# Mutating a minibinder against CutA

The target is the bacterial divalent-cation tolerance protein CutA.

Target sequence: MESLPEFLMCLVTCESPDQGEKIARGLLEKRLAACVNILPGARSLYWWEGKIDESAECVLVIKTQEANLGALIAEVKRLHSYSVPEVIAFRIEGGNPDYLRWLADETSAQ

Starting binder sequence: GMTILEADDMILIIYDRRDDDGGVDEDDADRFVRSLADRLARDLNANVLVGRGDDIYLILAERQ

Computed backbone of the complex, before any changes:
């Protein structure tokens, strides 16, 4: 049974668009991601030192193939300012076949 | 429920099929998400990717 690569969209939150760009560039340079979208303007609310605090964050949408997920998570942890960054993976269930072929090519060893 | 993030030429929809009252079953959620993705692609002339977790869907639409 011939297996095809599974493709993933990974969500990562980061503290700023600058941090997001650092993470995105690092993943792209190592071919761990084909494309990273950076969505600024996310707001996070959380308990900190007995009160509810707020931060402005950005969300990265990272497109890759499943085989890269382990290395992708490791690289995000290395580059991220948070000690325990959120990395959540979602399986891509469809899309333009030409785009998916491009995604596979860009995340394969050069 | 549904969360929508917009930036530049992108829309990200995070859809959680569960709610306080027991949620939408998987087949209905699949159908809803596919219909929404099709409408976004058509109405916005967008490239659309759908991502699936257990109960959460991502819809990423990028305008051309």
């Amino acid at each position: 049974m011939e297996s095809l690569p599974e493709f993933l969209m990974c969500l990562v939150t980061c503290e700023s668009p600058d941090q997001g760009e650092k993470i995105a560039r690092g993943l792209l340079e190592k071919r761990l991601a084909a494309c990273v979208n950076i969505l600024p303007g996310a707001r996070s609310l959380y308990w900190w030192e007995g009160k509810i605090d707020e931060s402005a964050e950005c969300v990265l949408v990272i497109k890759t193939q499943e085989a890269n997920l382990g290395a992708l998570i490791a690289e995000v942890k290395r580059l991220h300012s948070y000690s325990v960054p959120e990395v959540i993976a979602f399986r891509i269930e469809g899309g333009n076949p030409d785009y998916l072929r491009w995604l596979a090519d860009e995340t394969s060893a050069q | 429920g549904m969360t929508i993030l917009e930036a530049d030429d992108m829309i990200l929809i995070i859809y959680d099929r569960r709610d306080d009252d027991g949620g939408v079953d998987e087949d209905d959620a699949d159908r809803f998400v596919r219909s929404l993705a099709d409408r976004l692609a058509r109405d916005l002339n967008a490239n659309v990717l759908v991502g699936r977790g257990d109960d959460i869907y991502l819809i990423l639409a990028e305008r051309q």

All structures and effects described here come from computational prediction, and real binding may differ.

## Leu49Asn and Arg52Phe

What do Leu49Asn and Arg52Phe do in the binder's third strand?

Result: Predicted affinity is far lower than for the starting design, and no reliable pose emerges. Leu49 originally packs against target Met9, Lys63 and Tyr99, while Arg52 forms a salt bridge with target Glu93. Losing either the hydrophobic packing or the charge could be responsible.

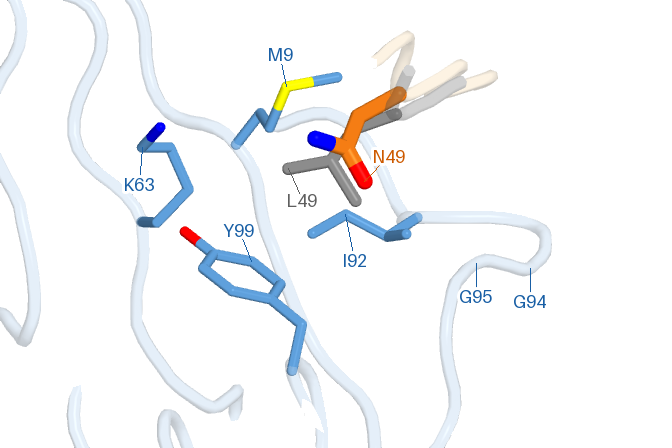
Leu49Asn near target Met9, Lys63 and Tyr99, with the old side chain gray, the new one orange and target residues blue. These views use one predicted model apiece and draw its polar contacts as dashes; the text goes by what most predictions agree on, which may be fewer bonds.

## Ala7Phe and Leu49Met

How does the starting design respond to Ala7Phe and Leu49Met?

Result: The pair is predicted to weaken binding. Phe7 adds target Pro40 to alanine's contact with Leu39, and Met49 adds target Ile92. However, binder Leu5 leaves target Val59, and binder Leu12 shifts from target Val61 to Leu39, so the larger ring may unsettle neighboring packing.

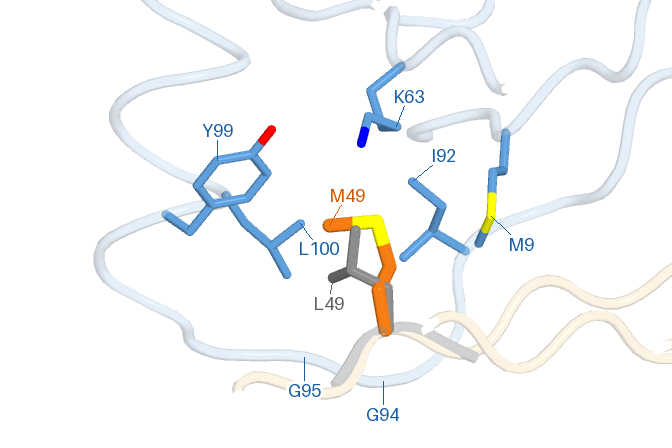
Leu49Met beside target Met9, Lys63, Ile92 and Tyr99.

## Val48Tyr and Leu60Tyr

What if Val48Tyr and Leu60Tyr put tyrosines in strands three and four?

Result: Predicted affinity decreases sharply, leaving no dependable model of the complex. In the starting design, Val48 only grazes target Gly95 and Leu60 rests on target Met9. One or both rings may be too bulky.

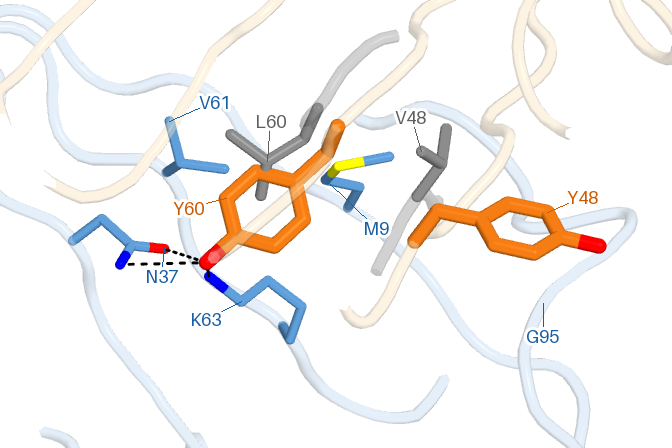
Val48Tyr and Leu60Tyr near target Met9, Val61 and Gly95.

## Thr3Asn and Gly53Arg

What follows from Thr3Asn in strand one and Gly53Arg in strand three?

Result: Predicted affinity increases, making this mutant the best design so far. Position 3 has no stable target contact either way. Gly53 only brushes target Phe90, whereas arginine packs on Ile88 and Phe90 and hydrogen-bonds to the Ala89 backbone. Its long chain and polar tip probably explain the gain, which comes although binder Arg52 loses its salt bridge.

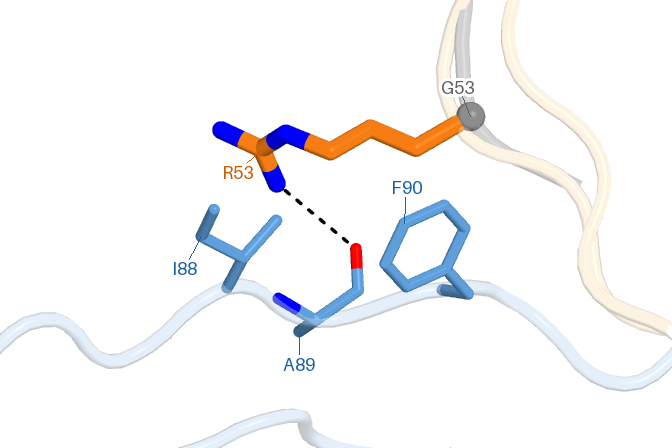
Gly53Arg beside target Ile88, Ala89 and Phe90.

## Leu49Trp and Arg52Trp

How does strand three take Leu49Trp and Arg52Trp?

Result: Against the best design so far, predicted affinity is much lower. Trp52 adds packing on target Arg91, but Trp49 lacks leucine's contact with target Ile92. Binder Val50 loses a backbone hydrogen bond to target Gly94, and binder Leu60 leaves target Met9 and Lys63, suggesting that the rings disturb the fit between strands.

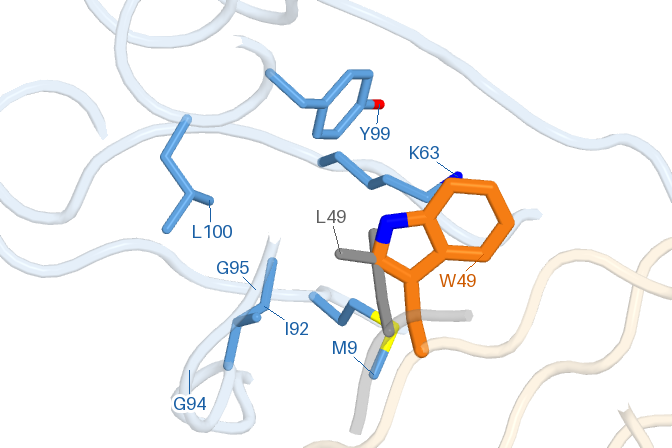
Leu49Trp among target Met9, Lys63, Ile92 and Tyr99.

## Met10Gln and Leu49Thr

What happens with the polar substitutions Met10Gln and Leu49Thr?

Result: Predicted affinity is about the same, and neither mutation is kept. In strand two, Gln10 retains packing on target Leu39 and hydrogen-bonds to Asn37 and the Ile38 backbone. The shorter Thr49 still touches target Met9 and Ile92 but not Lys63 or Tyr99. Gain and loss may cancel.

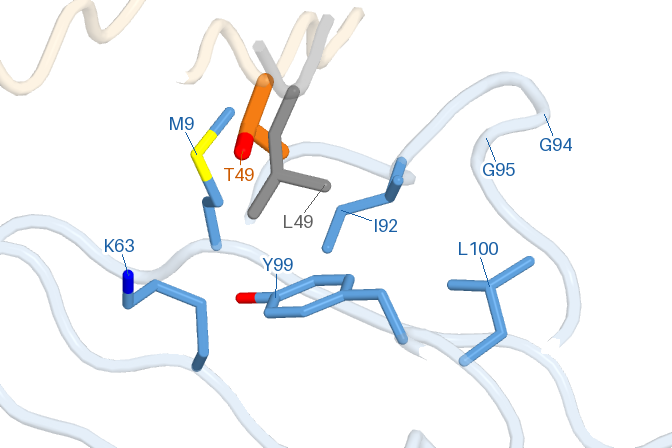
Leu49Thr near target Met9, Lys63, Ile92 and Tyr99.

## Arg52His and Leu58Met

Do Arg52His and Leu58Met, in strands three and four, make a difference?

Result: Predicted affinity hardly changes, so the best design so far stands. His52 preserves the backbone hydrogen bond to target Arg91 and adds a hydrogen bond to Glu93. Met58 keeps leucine's packing on target Met9, Leu11 and Phe90 and reaches Val61. The replacements seem to do much the same jobs as the originals.

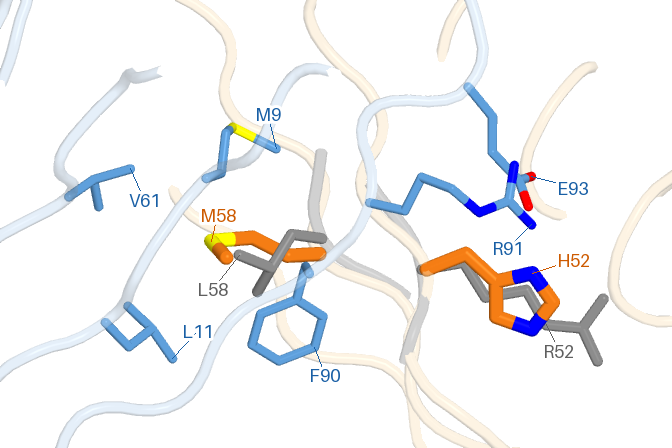
Arg52His and Leu58Met with target Met9, Leu11, Phe90 and Glu93.

## Gly51Ile and Leu58Ile

What comes of the isoleucines introduced by Gly51Ile and Leu58Ile?

Result: They are predicted to weaken binding greatly, and the binder cannot be placed with confidence. Gly51 lies lightly against target Met9 and the strand from Phe90 to Glu93, where a side chain may have no room. Altered branching at position 58 could also spoil its hydrophobic fit.

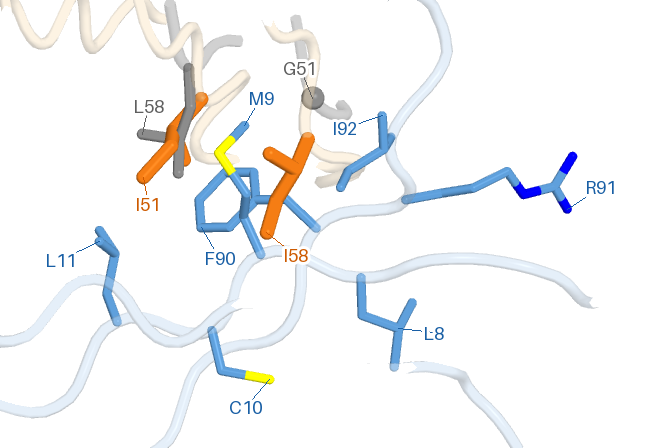
Gly51Ile and Leu58Ile, laid onto the earlier design's pose, near target Met9, Leu11, Phe90 and Ile92.

## Met10Asn and Asp25Pro

How does Met10Asn fare alongside the loop mutation Asp25Pro?

Result: Predicted affinity is higher, and both mutations enter the best design so far. Asn10 keeps methionine's packing on target Asn37 and Leu39 and adds a hydrogen bond to Asn37, a natural match between amides. Binder Leu60 also gains target Val61. Position 25 has no steady target contact before or after, though proline might help by stiffening the loop.

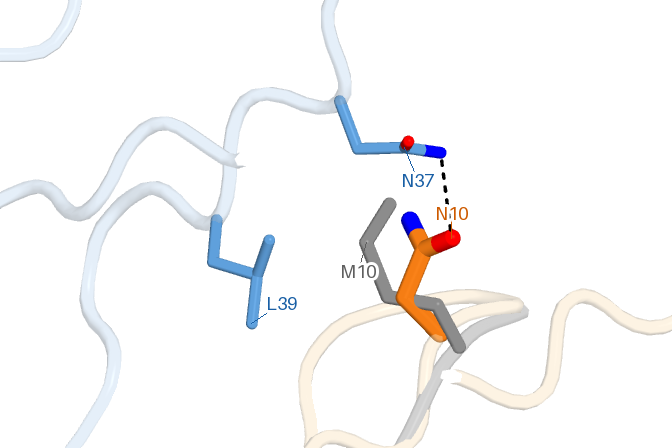
Met10Asn beside target Asn37 and Leu39, with the old binder laid onto the new pose.

## Leu12Tyr and Leu49Phe

What if Leu12Tyr and Leu49Phe make strands two and three more aromatic?

Result: There is a large decrease in predicted affinity, with no trustworthy pose. Leu12 had packed on target Val61, and Leu49 on target Met9, Lys63, Ile92 and Tyr99. Rigid rings may fit these spaces less well than leucine.

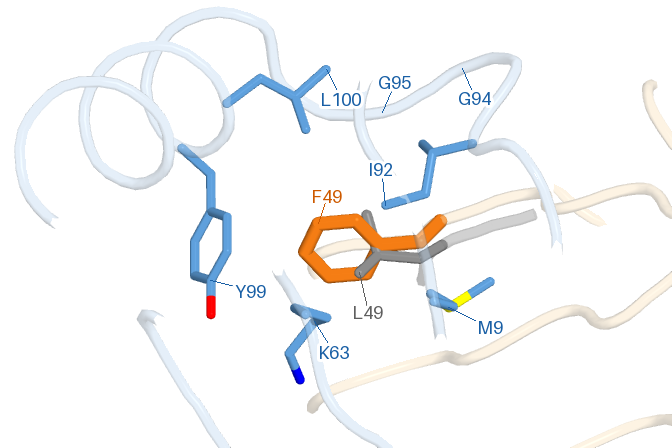
Leu49Phe near target Met9, Lys63, Ile92 and Tyr99.

## Asp8Gly and Val50His

What is the effect of Asp8Gly in a loop and Val50His in strand three?

Result: This mutant is predicted to strengthen binding and becomes the best design so far. Neither residue at position 8 touches the target consistently. His50 makes backbone hydrogen bonds with target Glu93 and Gly94 and, unlike valine, packs on both, which may secure the strand pairing. The gain comes despite lost contacts at binder Leu49, Leu60 and Glu62, and binder Asp30 nearing the like-charged target Glu93.

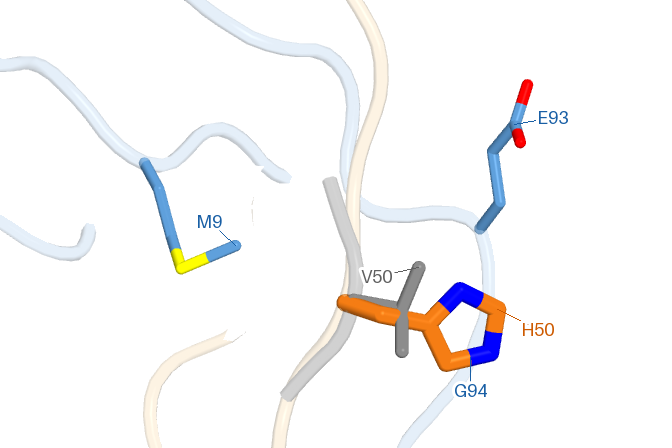
Val50His beside target Glu93 and Gly94.

## Arg53Met and Leu60Trp

How do Arg53Met and Leu60Trp affect strands three and four?

Result: Predicted affinity decreases steeply. Met53 still packs on target Ile88 and Phe90 but cannot supply arginine's hydrogen bond to Ala89. Trp60 gives up target Lys63 for Asn37 and Leu39, apparently crowding out binder Asn10, which loses its hydrogen bond to Asn37.

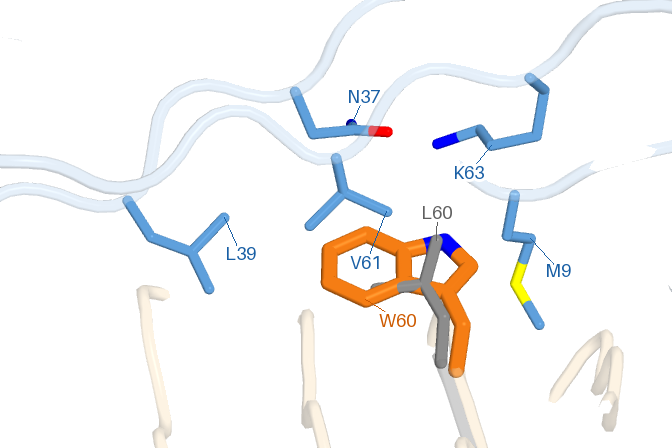
Leu60Trp among target Asn37, Leu39, Val61 and Lys63.

## Leu49Met and Gly51Val

What happens when Leu49Met is paired with Gly51Val?

Result: The mutant has far lower predicted affinity and no convincing pose. Met49 preserved leucine's contacts in an earlier mutant, so suspicion falls on valine, which adds bulk where glycine sits close to target Met9 and Phe90 through Glu93.

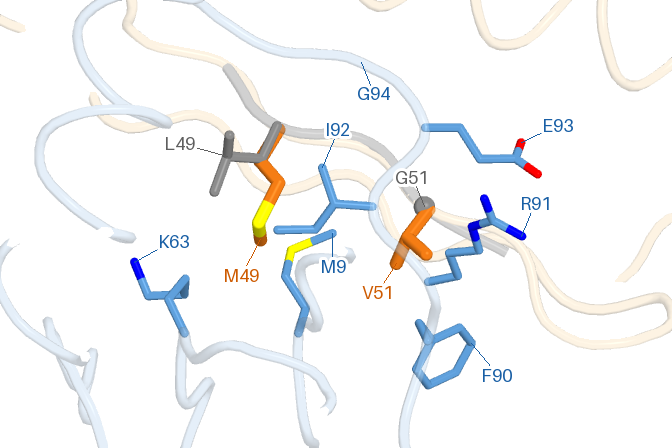
Leu49Met and Gly51Val, laid onto the earlier design's pose, near target Met9, Lys63, Phe90 and Ile92.

## Gly51Lys and Ile56Val

What about Gly51Lys with Ile56Val in strand four?

Result: Binding is predicted to weaken severely, and the binder's placement is uncertain. Valine shortens a side chain that packs on target Phe90. Lysine, though flexible, fares like isoleucine and valine at position 51, pointing to a lack of space, although each comes with another mutation.

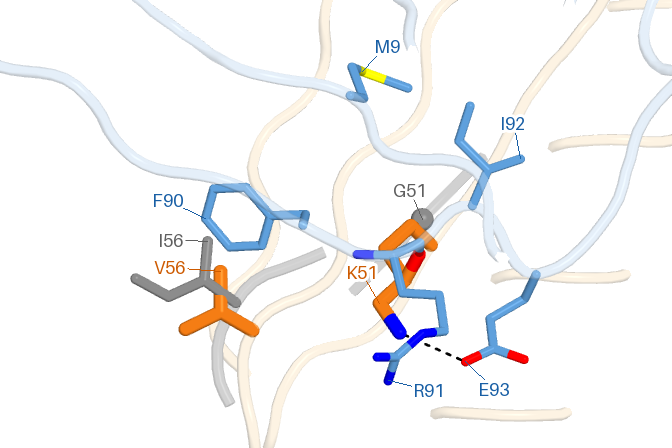
Gly51Lys and Ile56Val near target Met9, Phe90 and Ile92.

## Leu49Tyr and His50Trp

How do the neighboring mutations Leu49Tyr and His50Trp perform?

Result: Predicted affinity is much lower. Tyr49 keeps leucine's contacts and adds target Leu100, while Trp50 retains histidine's contacts with target Glu93 and Gly94. Binder Arg52 stops packing on Glu93, but binder Glu62 regains polar bonds to the target. The contacts do not explain so large a drop.

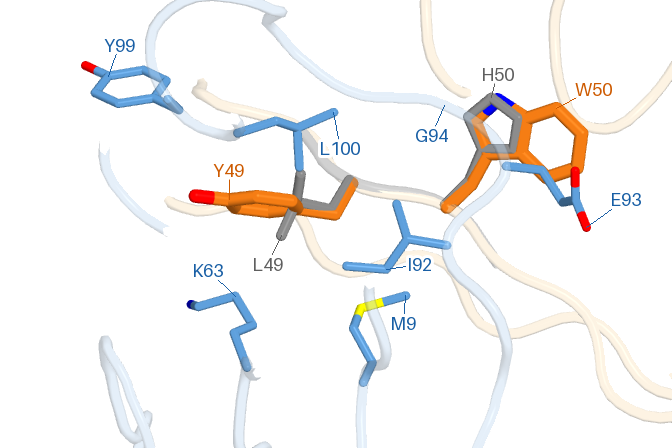
Leu49Tyr and His50Trp with target Glu93, Gly94, Tyr99 and Leu100.

## Leu5His and His50Val

What does Leu5His in strand one do together with His50Val?

Result: Predicted affinity decreases. Leu5 packs on target Leu39 and Val59, whereas the more polar histidine only skims Leu39, Ala42 and Arg43. Val50 keeps the backbone hydrogen bonds but loses the packing on target Glu93 and Gly94. Either loss could account for the decline.

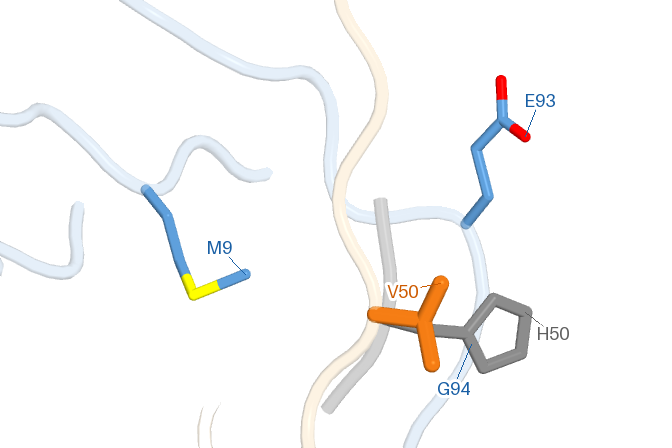
His50Val near target Glu93 and Gly94.

## What CutA wants from a binder

The best design overall carries Thr3Asn, Asp8Gly, Met10Asn, Asp25Pro, Val50His and Gly53Arg. Its predicted affinity is far higher than the starting design's, and its interface is modelled with confidence.

Final binder sequence: GMNILEAGDNILIIYDRRDDDGGVPEDDADRFVRSLADRLARDLNANVLHGRRDDIYLILAERQ

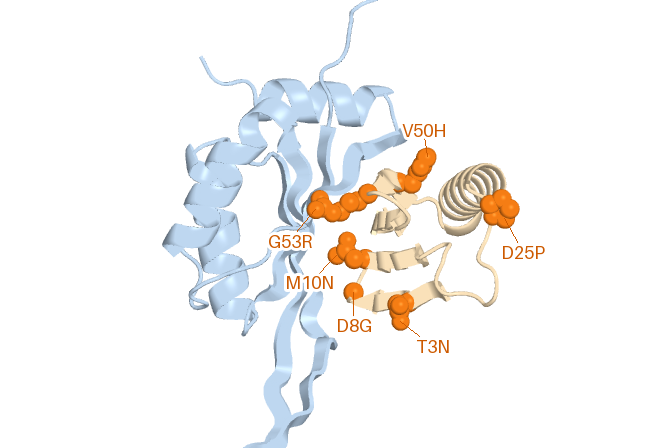
The final complex, with the target pale blue, the binder pale orange and side chains that differ from the start as orange spheres.

The predictions favor a binder strand paired with target Arg91 to Gly94 through the backbone of binder positions 50 and 52. Along it, they favor histidine at 50, glycine at 51, arginine or histidine at 52, and arginine at 53 to cover target Ile88 and Phe90 while bonding to Ala89.

Beside this strand, they favor medium-sized aliphatic side chains at binder positions 5, 12, 49, 56, 58 and 60, covering target Met9, Leu11, Leu39, Val59, Val61, Phe90 and Tyr99. A small amide at binder position 10 suits target Asn37.

They disfavor adding a side chain at binder position 51 or aromatic bulk at 49 and 60. Because the mutations come in pairs, each single-position preference remains an inference.